# Shaping a nanobody against a beta-lactamase-like protein

The target is a beta-lactamase-like protein from Monoglobus. Its binding site is mostly loops, with hydrophobic patches among charged residues.

Target sequence: MIIKRLILGPVATNCYIFLDEDSKEAAVIDPSADHESILNLIKENGYKLKKIFLTHGHYDHIGGLSGLLEAEPEAKVYAHEKSAEVLGEPRVNLSGELGRKEETFKADIALKDGDIIPFGKDEFKVIYTPGHTIDGICLVIDGKVFCGDTIFRFSVGRTDFPTGDMSQEVQSIKTKIMPFDDSVRLYPGHGEPTTVGDERRGNPYLR

Starting nanobody: EVQLVESGGGLVQAGGSLRLSCVASGITSSNDFMAWYRQPPGNERDWVATIFGSNVMYADSVKGRFTVSRDNAKNTLYLQMNSLEPEDTATYYCWDFWTRIWGQGTLVTVSS

Predicted structure:
Amino acid sequence: MIIKRLILGPVATNCYIFLDEDSKEAAVIDPSADHESILNLIKENGYKLKKIFLTHGHYDHIGGLSGLLEAEPEAKVYAHEKSAEVLGEPRVNLSGELGRKEETFKADIALKDGDIIPFGKDEFKVIYTPGHTIDGICLVIDGKVFCGDTIFRFSVGRTDFPTGDMSQEVQSIKTKIMPFDDSVRLYPGHGEPTTVGDERRGNPYLR
Amino acid sequence: EVQLVESGGGLVQAGGSLRLSCVASGITSSNDFMAWYRQPPGNERDWVATIFGSNVMYADSVKGRFTVSRDNAKNTLYLQMNSLEPEDTATYYCWDFWTRIWGQGTLVTVSS
């Protein structure tokens, strides 16, 4: 399995692309912008987009979604079951503020904490981590944690947007993420990768 | 405490050039993740460009005319604006992602 990162959009949002070499299927986490660059990477290498995962419903993580679905209508959108409250309301998904017009979005598949979604010989495991938003999740695959805006290198997701809650954010990180081994790598929605160990020792929000 | 101070705004004729500066002071993090935004008179704030490490992204309306650069020794972000048009008239702000701080802005007026 090949994992690629594209940095896309006005707030440099990490878009992660997963390529299964055996099936030639692709998955995407957070199609943040520039759906053409996402599609070019997938199609030029002979892959077919099958799964789109949303770590949460903020526009800077989903701004390329409509273009991807127009080009690949068979692709399925996976998001936490609470995502309807975020995706379906422009004031909550921030499309008016972060985009140029108010939009609504929807997922095809509602995820719950602990769900397992097959991808080739691997699997995405869902961890429910609310706090930045009510619909926030992390995805575990290949021993790596894709954590959206739950935790950043030496920071955490802001909690002053609609559905945000700082106490919930810290609780999610401490109870769901920090129990991983020190060497486990964290791949955030913004910025560079980190490790569980580095964040346990040095993240000022986790004292 | 981090502060961002923009400068270099002013009046310029259409087709002209300006260079804006954004000086970061009181640094508590790297300034490797910053952006330029602008607010035209009577309108909402629009994204112009973002720099993150060696990656630079531009709004379509400014591609090929505007260039972002950084001088890390001076903690200064630059916006080189060429081939200015009246539609570029706005207050220009710099923004730091990690601290979530905006500058006070610098006014650019492009006359025909």

Every effect on binding here is a judgment from computed structures, and nothing is measured. Numbering runs sequentially along each chain, not by an antibody scheme. Mutations are always in the nanobody, whose binding loops are CDR1, CDR2 and CDR3.

## 1. What does Phe33Ile/Val56Leu/Met57Val do?

Result: Predicted binding is much stronger, and all three mutations carry forward.

In CDR1, Ile33 keeps the old ring's contact with target Val11 but gives up Ala12. In CDR2, Val57 touches target Leu8 as well as Ala12, while position 56 makes no steady contact either way. The nanobody shifts, bringing its Phe52 against target His190. Smaller hydrophobic side chains may let it settle better, though no single mutation can take the credit.

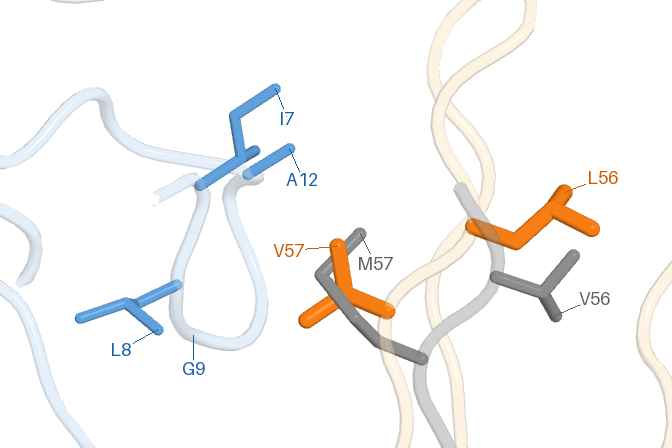
Met57Val and Val56Leu by target Leu8 and Ala12, with old side chains gray, new ones orange and target residues blue. These views use one predicted model apiece and draw its polar contacts as dashes; only those that persist from model to model count as bonds in the text.

## 2. How does Ala35Arg/Trp98Arg fare?

Result: Predicted affinity falls far below that of the best design so far.

Ala35 in CDR1 only grazes target Pro10, while Trp98 in CDR3 lies against target Arg158. The variant cannot be placed reliably. Crowding at 35 and charge repulsion at 98 are both plausible causes.

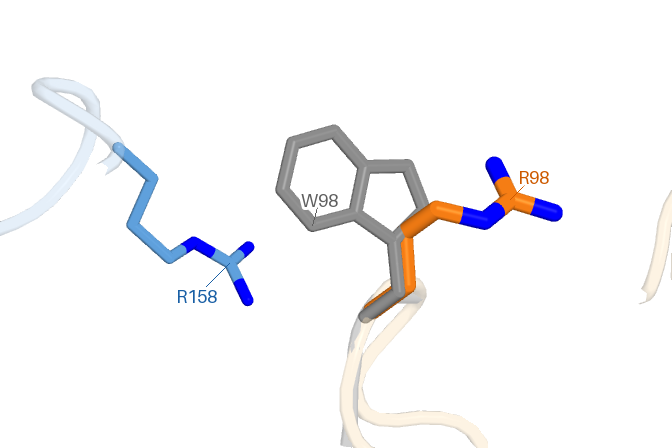
Trp98Arg beside target Arg158, overlaid on the earlier pose.

## 3. What happens with Ile33Thr/Phe52Thr?

Result: The pair is predicted to weaken binding greatly.

Thr33 still meets target Val11. In CDR2, however, Phe52 spans target Ala12, His190 and Gly191, and threonine reaches only Ala12, probably because it is too short. A salt bridge from binder Glu44 to target Arg100 also disappears.

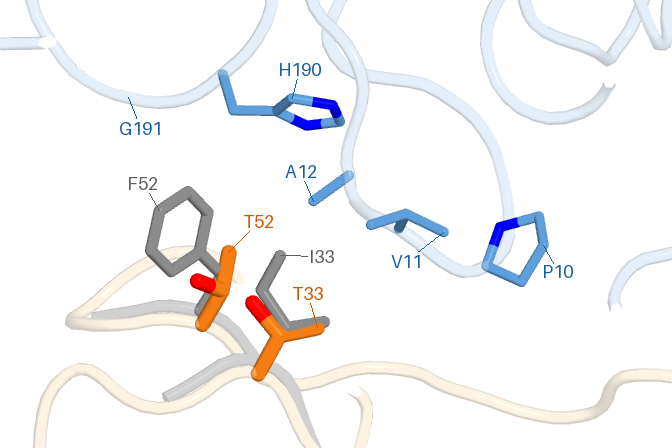
Phe52Thr and Ile33Thr with target Val11, Ala12, His190 and Gly191.

## 4. Does Val57Ala/Trp98Gln/Arg100Lys change binding?

Result: Predicted binding is much weaker.

Ala57 trades target Leu8 for Ile7, and Gln98 only brushes target Arg158. In CDR3, Lys100 keeps arginine's salt bridge to target Glu97 but loses its packing against Phe161. Charge alone may not replace arginine, whose flat end group suits an aromatic neighbor.

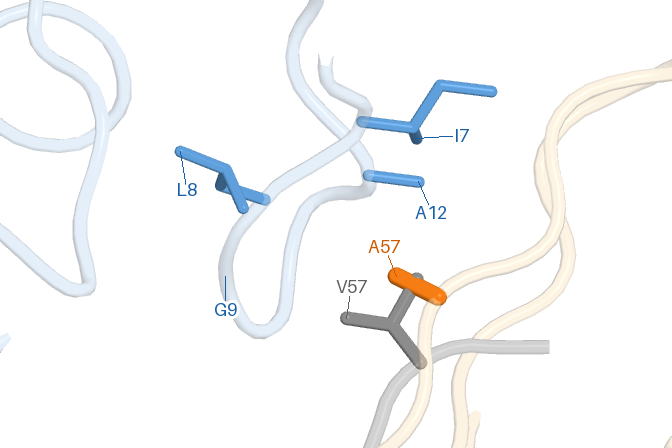
Val57Ala near target Ile7, Leu8 and Ala12.

## 5. What about Asn55Lys/Arg100His?

Result: These mutations are predicted to destabilize the complex severely.

Beforehand, Asn55 in CDR2 rests on target Ile7 and binder Arg100 pairs with target Glu97. No dependable arrangement emerges afterward. Histidine, shorter and mostly neutral, would probably struggle to keep that salt bridge.

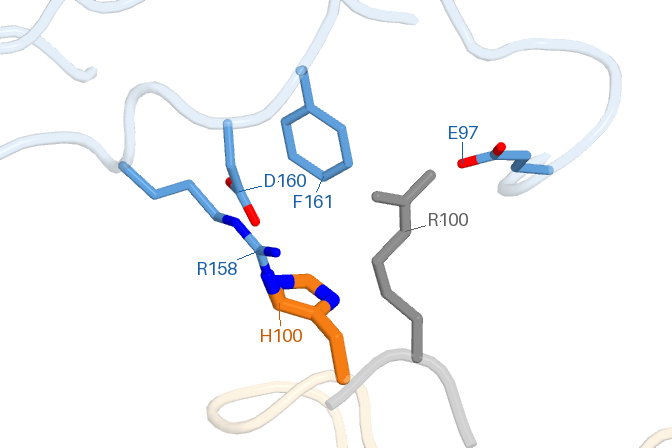
Arg100His with target Glu97, Arg158 and Phe161.

## 6. Where does Thr50Tyr/Trp95Met/Trp98Gln lead?

Result: Predicted affinity falls sharply.

Thr50 in CDR2 hydrogen-bonds to the backbone of target Pro10, while CDR3's Trp95 and Trp98 touch target Leu98 and Arg158, respectively. The variant's placement is uncertain, but tyrosine may be too bulky for threonine's spot, and losing two large rings could cost packing.

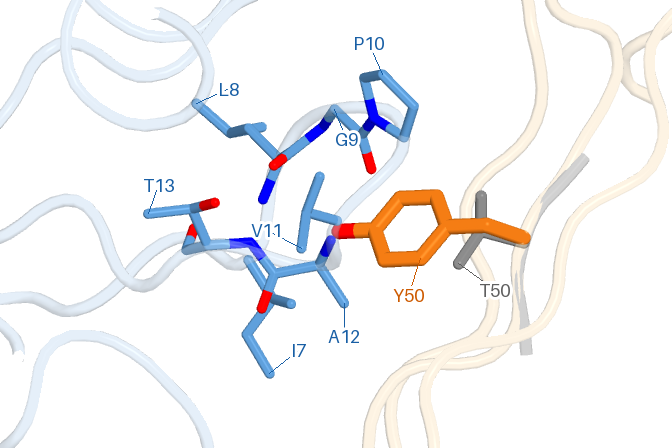
Thr50Tyr superimposed on the earlier pose, along target Ile7 through Thr13.

## 7. What is the effect of Ser30Glu/Trp98Gln?

Result: Predicted affinity rises, making this the best design so far, and both mutations are kept.

Position 30 in CDR1 has no steady target contact before or after. Gln98 gives up tryptophan's packing against target Arg158 but retains the backbone hydrogen bond to it. These contacts don't explain the gain. Still, it suggests that the losses in trials 4 and 6 owe more to the mutations accompanying Trp98Gln.

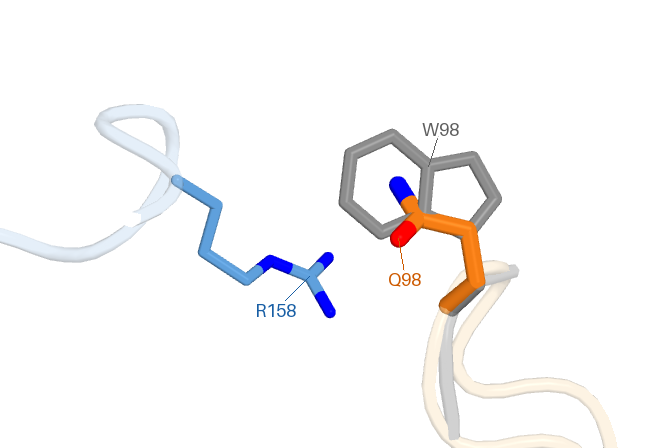
Trp98Gln next to target Arg158.

## 8. How does Thr50Val/Phe52Leu/Arg100Thr compare?

Result: Predicted binding is far weaker than for the trial 7 design.

With no trustworthy placement, the explanation rests on chemistry. Valine lacks the hydroxyl that Thr50 offers target Pro10, leucine lacks Phe52's broad ring, and threonine cannot form a salt bridge with target Glu97.

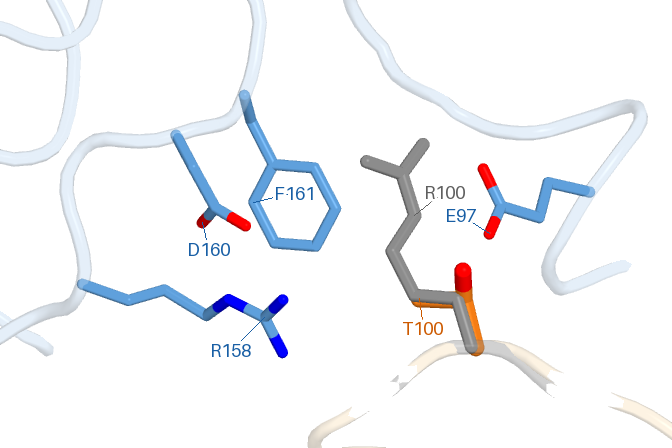
Arg100Thr laid over the earlier pose, with target Glu97 and Phe161.

## 9. What comes of Val57Leu/Arg100Pro?

Result: The pair is predicted to destabilize the complex greatly.

The new contacts cannot be read with confidence. Proline removes the charge facing target Glu97 and may distort CDR3, while leucine adds bulk where valine fits against target Leu8 and Ala12.

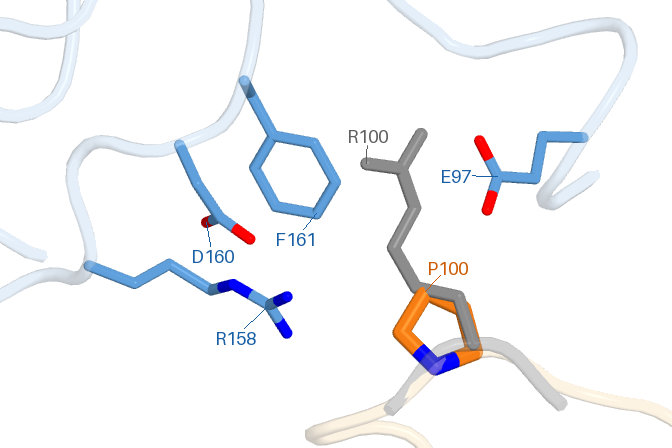
Arg100Pro on the earlier pose, near target Glu97, Arg158 and Phe161.

## 10. Does Phe52Asn/Arg100Gly make a difference?

Result: Predicted affinity falls.

The smaller, polar Asn52 only skims target Ala12, His190 and Gly191, where phenylalanine packs against all three. Gly100 has no side chain to reach target Glu97 or Phe161. Either loss could account for the decline.

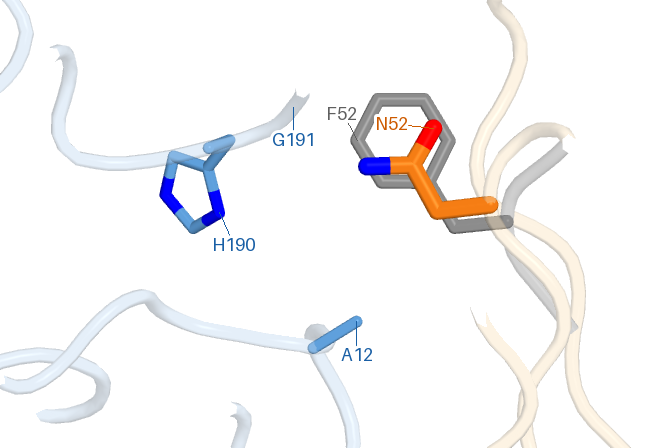
Phe52Asn facing target Ala12, His190 and Gly191.

## 11. What does Val57Pro/Gln98Leu do?

Result: This combination is predicted to weaken binding.

Pro57 holds target Ala12 but lets go of Leu8. Leu98 preserves the backbone hydrogen bond to target Arg158, making position 57 the likelier cause. A new salt bridge from binder Lys63 to target Asp34 apparently does not compensate.

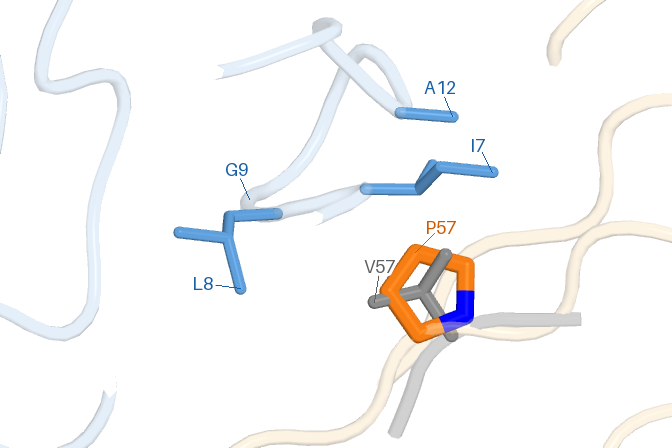
Val57Pro alongside target Leu8 and Ala12.

## 12. How does Phe52His/Val57Leu/Gln98Pro fare?

Result: Predicted binding is weaker.

His52 keeps target Ala12 and His190 but misses Gly191, and Leu57 touches target Ile7 in place of Leu8. Binder Asn55 loses its own contact with that isoleucine. Even Pro98 maintains the backbone bond to target Arg158, so the altered CDR2 packing seems more to blame.

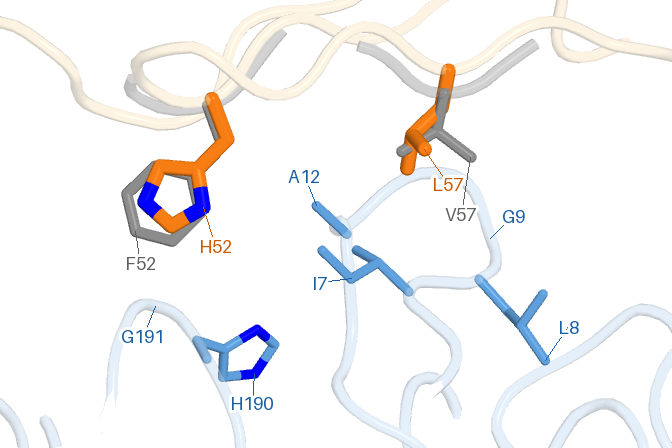
Val57Leu and Phe52His with target Ile7, Leu8, Ala12 and His190.

## 13. What happens with Thr50Val/Phe52Tyr/Arg100Gly?

Result: Predicted affinity falls steeply.

The variant finds no convincing position on the target. It removes both the hydroxyl that bonds to target Pro10 and the charge that pairs with target Glu97. Tyrosine's extra hydroxyl may also fit poorly near target His190.

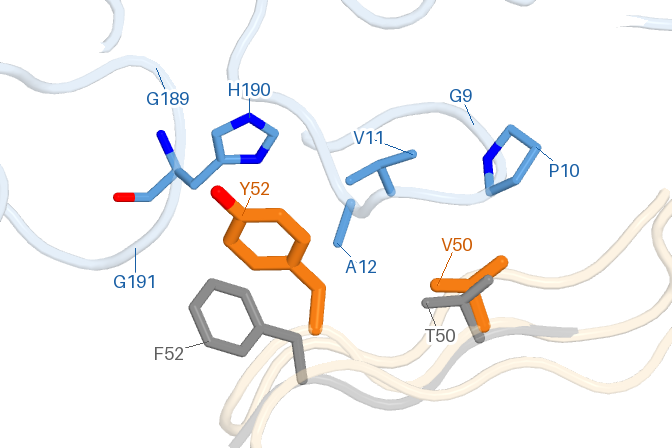
Phe52Tyr and Thr50Val overlaid on the earlier pose, by target Pro10, Ala12 and His190.

## 14. What about Phe52Tyr/Asn55Val/Arg100Phe?

Result: Together they are predicted to weaken binding drastically.

Again the modelled placement is unreliable. Phe100 could in principle lie against target Phe161, but it cannot pair with Glu97. The CDR2 mutations, beside target His190 and Ile7, may add to the loss.

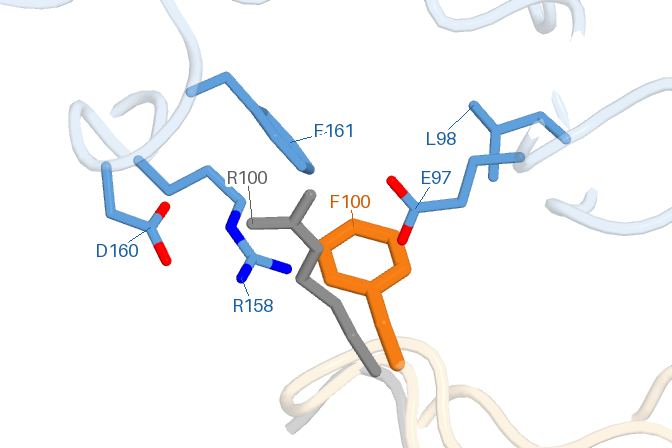
Arg100Phe superimposed on the earlier pose, with target Glu97, Leu98 and Phe161.

## 15. Where does Thr50Ser/Val57Ala/Arg100Tyr lead?

Result: Predicted binding is much weaker.

Ser50 preserves the hydrogen bond and packing with target Pro10. Ala57 again swaps target Leu8 for Ile7, and binder Phe52 loses target Ala12. Tyr100 touches target Glu97 and Phe161 without a salt bridge. Read alongside trial 4, this hints that position 100 needs charge and packing together.

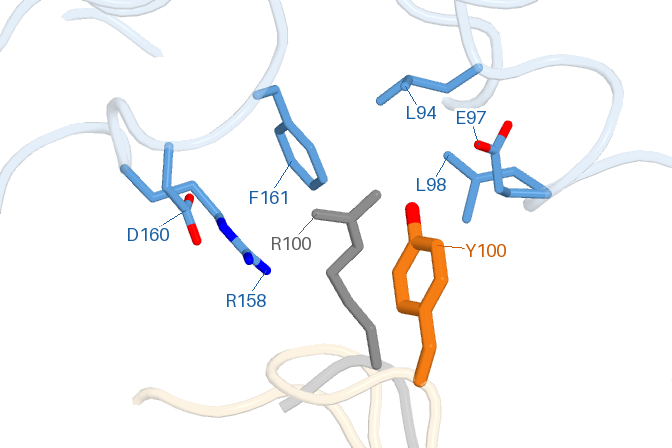
Arg100Tyr among target Glu97, Arg158 and Phe161.

## What this target wants from a binder

The best design overall comes from trial 7 and carries Ser30Glu/Phe33Ile/Val56Leu/Met57Val/Trp98Gln. Its interface is modelled with confidence, and its predicted binding is much stronger than the starting nanobody's.

Final sequence: EVQLVESGGGLVQAGGSLRLSCVASGITSENDIMAWYRQPPGNERDWVATIFGSNLVYADSVKGRFTVSRDNAKNTLYLQMNSLEPEDTATYYCWDFQTRIWGQGTLVTVSS

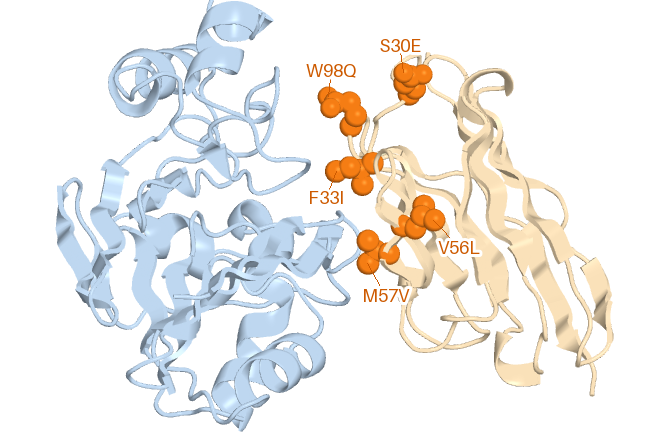
The final complex, with the target pale blue, the nanobody pale orange and side chains that differ from the start as orange spheres.

The predictions favor compact hydrophobic side chains along the target's stretch from Leu8 to Ala12, supplied by binder Ile33 and Val57. They also favor a small hydroxyl-bearing residue at 50 for the backbone of target Pro10, and phenylalanine at 52 to span target Ala12, His190 and Gly191. In the framework, Trp47 covers target Gly9 and Pro10, and Asp46 pairs with the target's Arg100, though neither is varied.

In CDR3, Trp95 and Phe97 lie against target Leu98. Arginine is favored at binder position 100, where it engages both target Glu97 and Phe161 despite the like charge of Arg158 nearby. Position 98 looks more tolerant, since its backbone hydrogen bond survives with several side chains.

The predictions disfavor shrinking Phe52 or making it polar, replacing the binder's Arg100, losing contact with target Leu8, and putting bulky residues at 35 or 50. Every trial combines mutations, so each of these preferences remains an inference.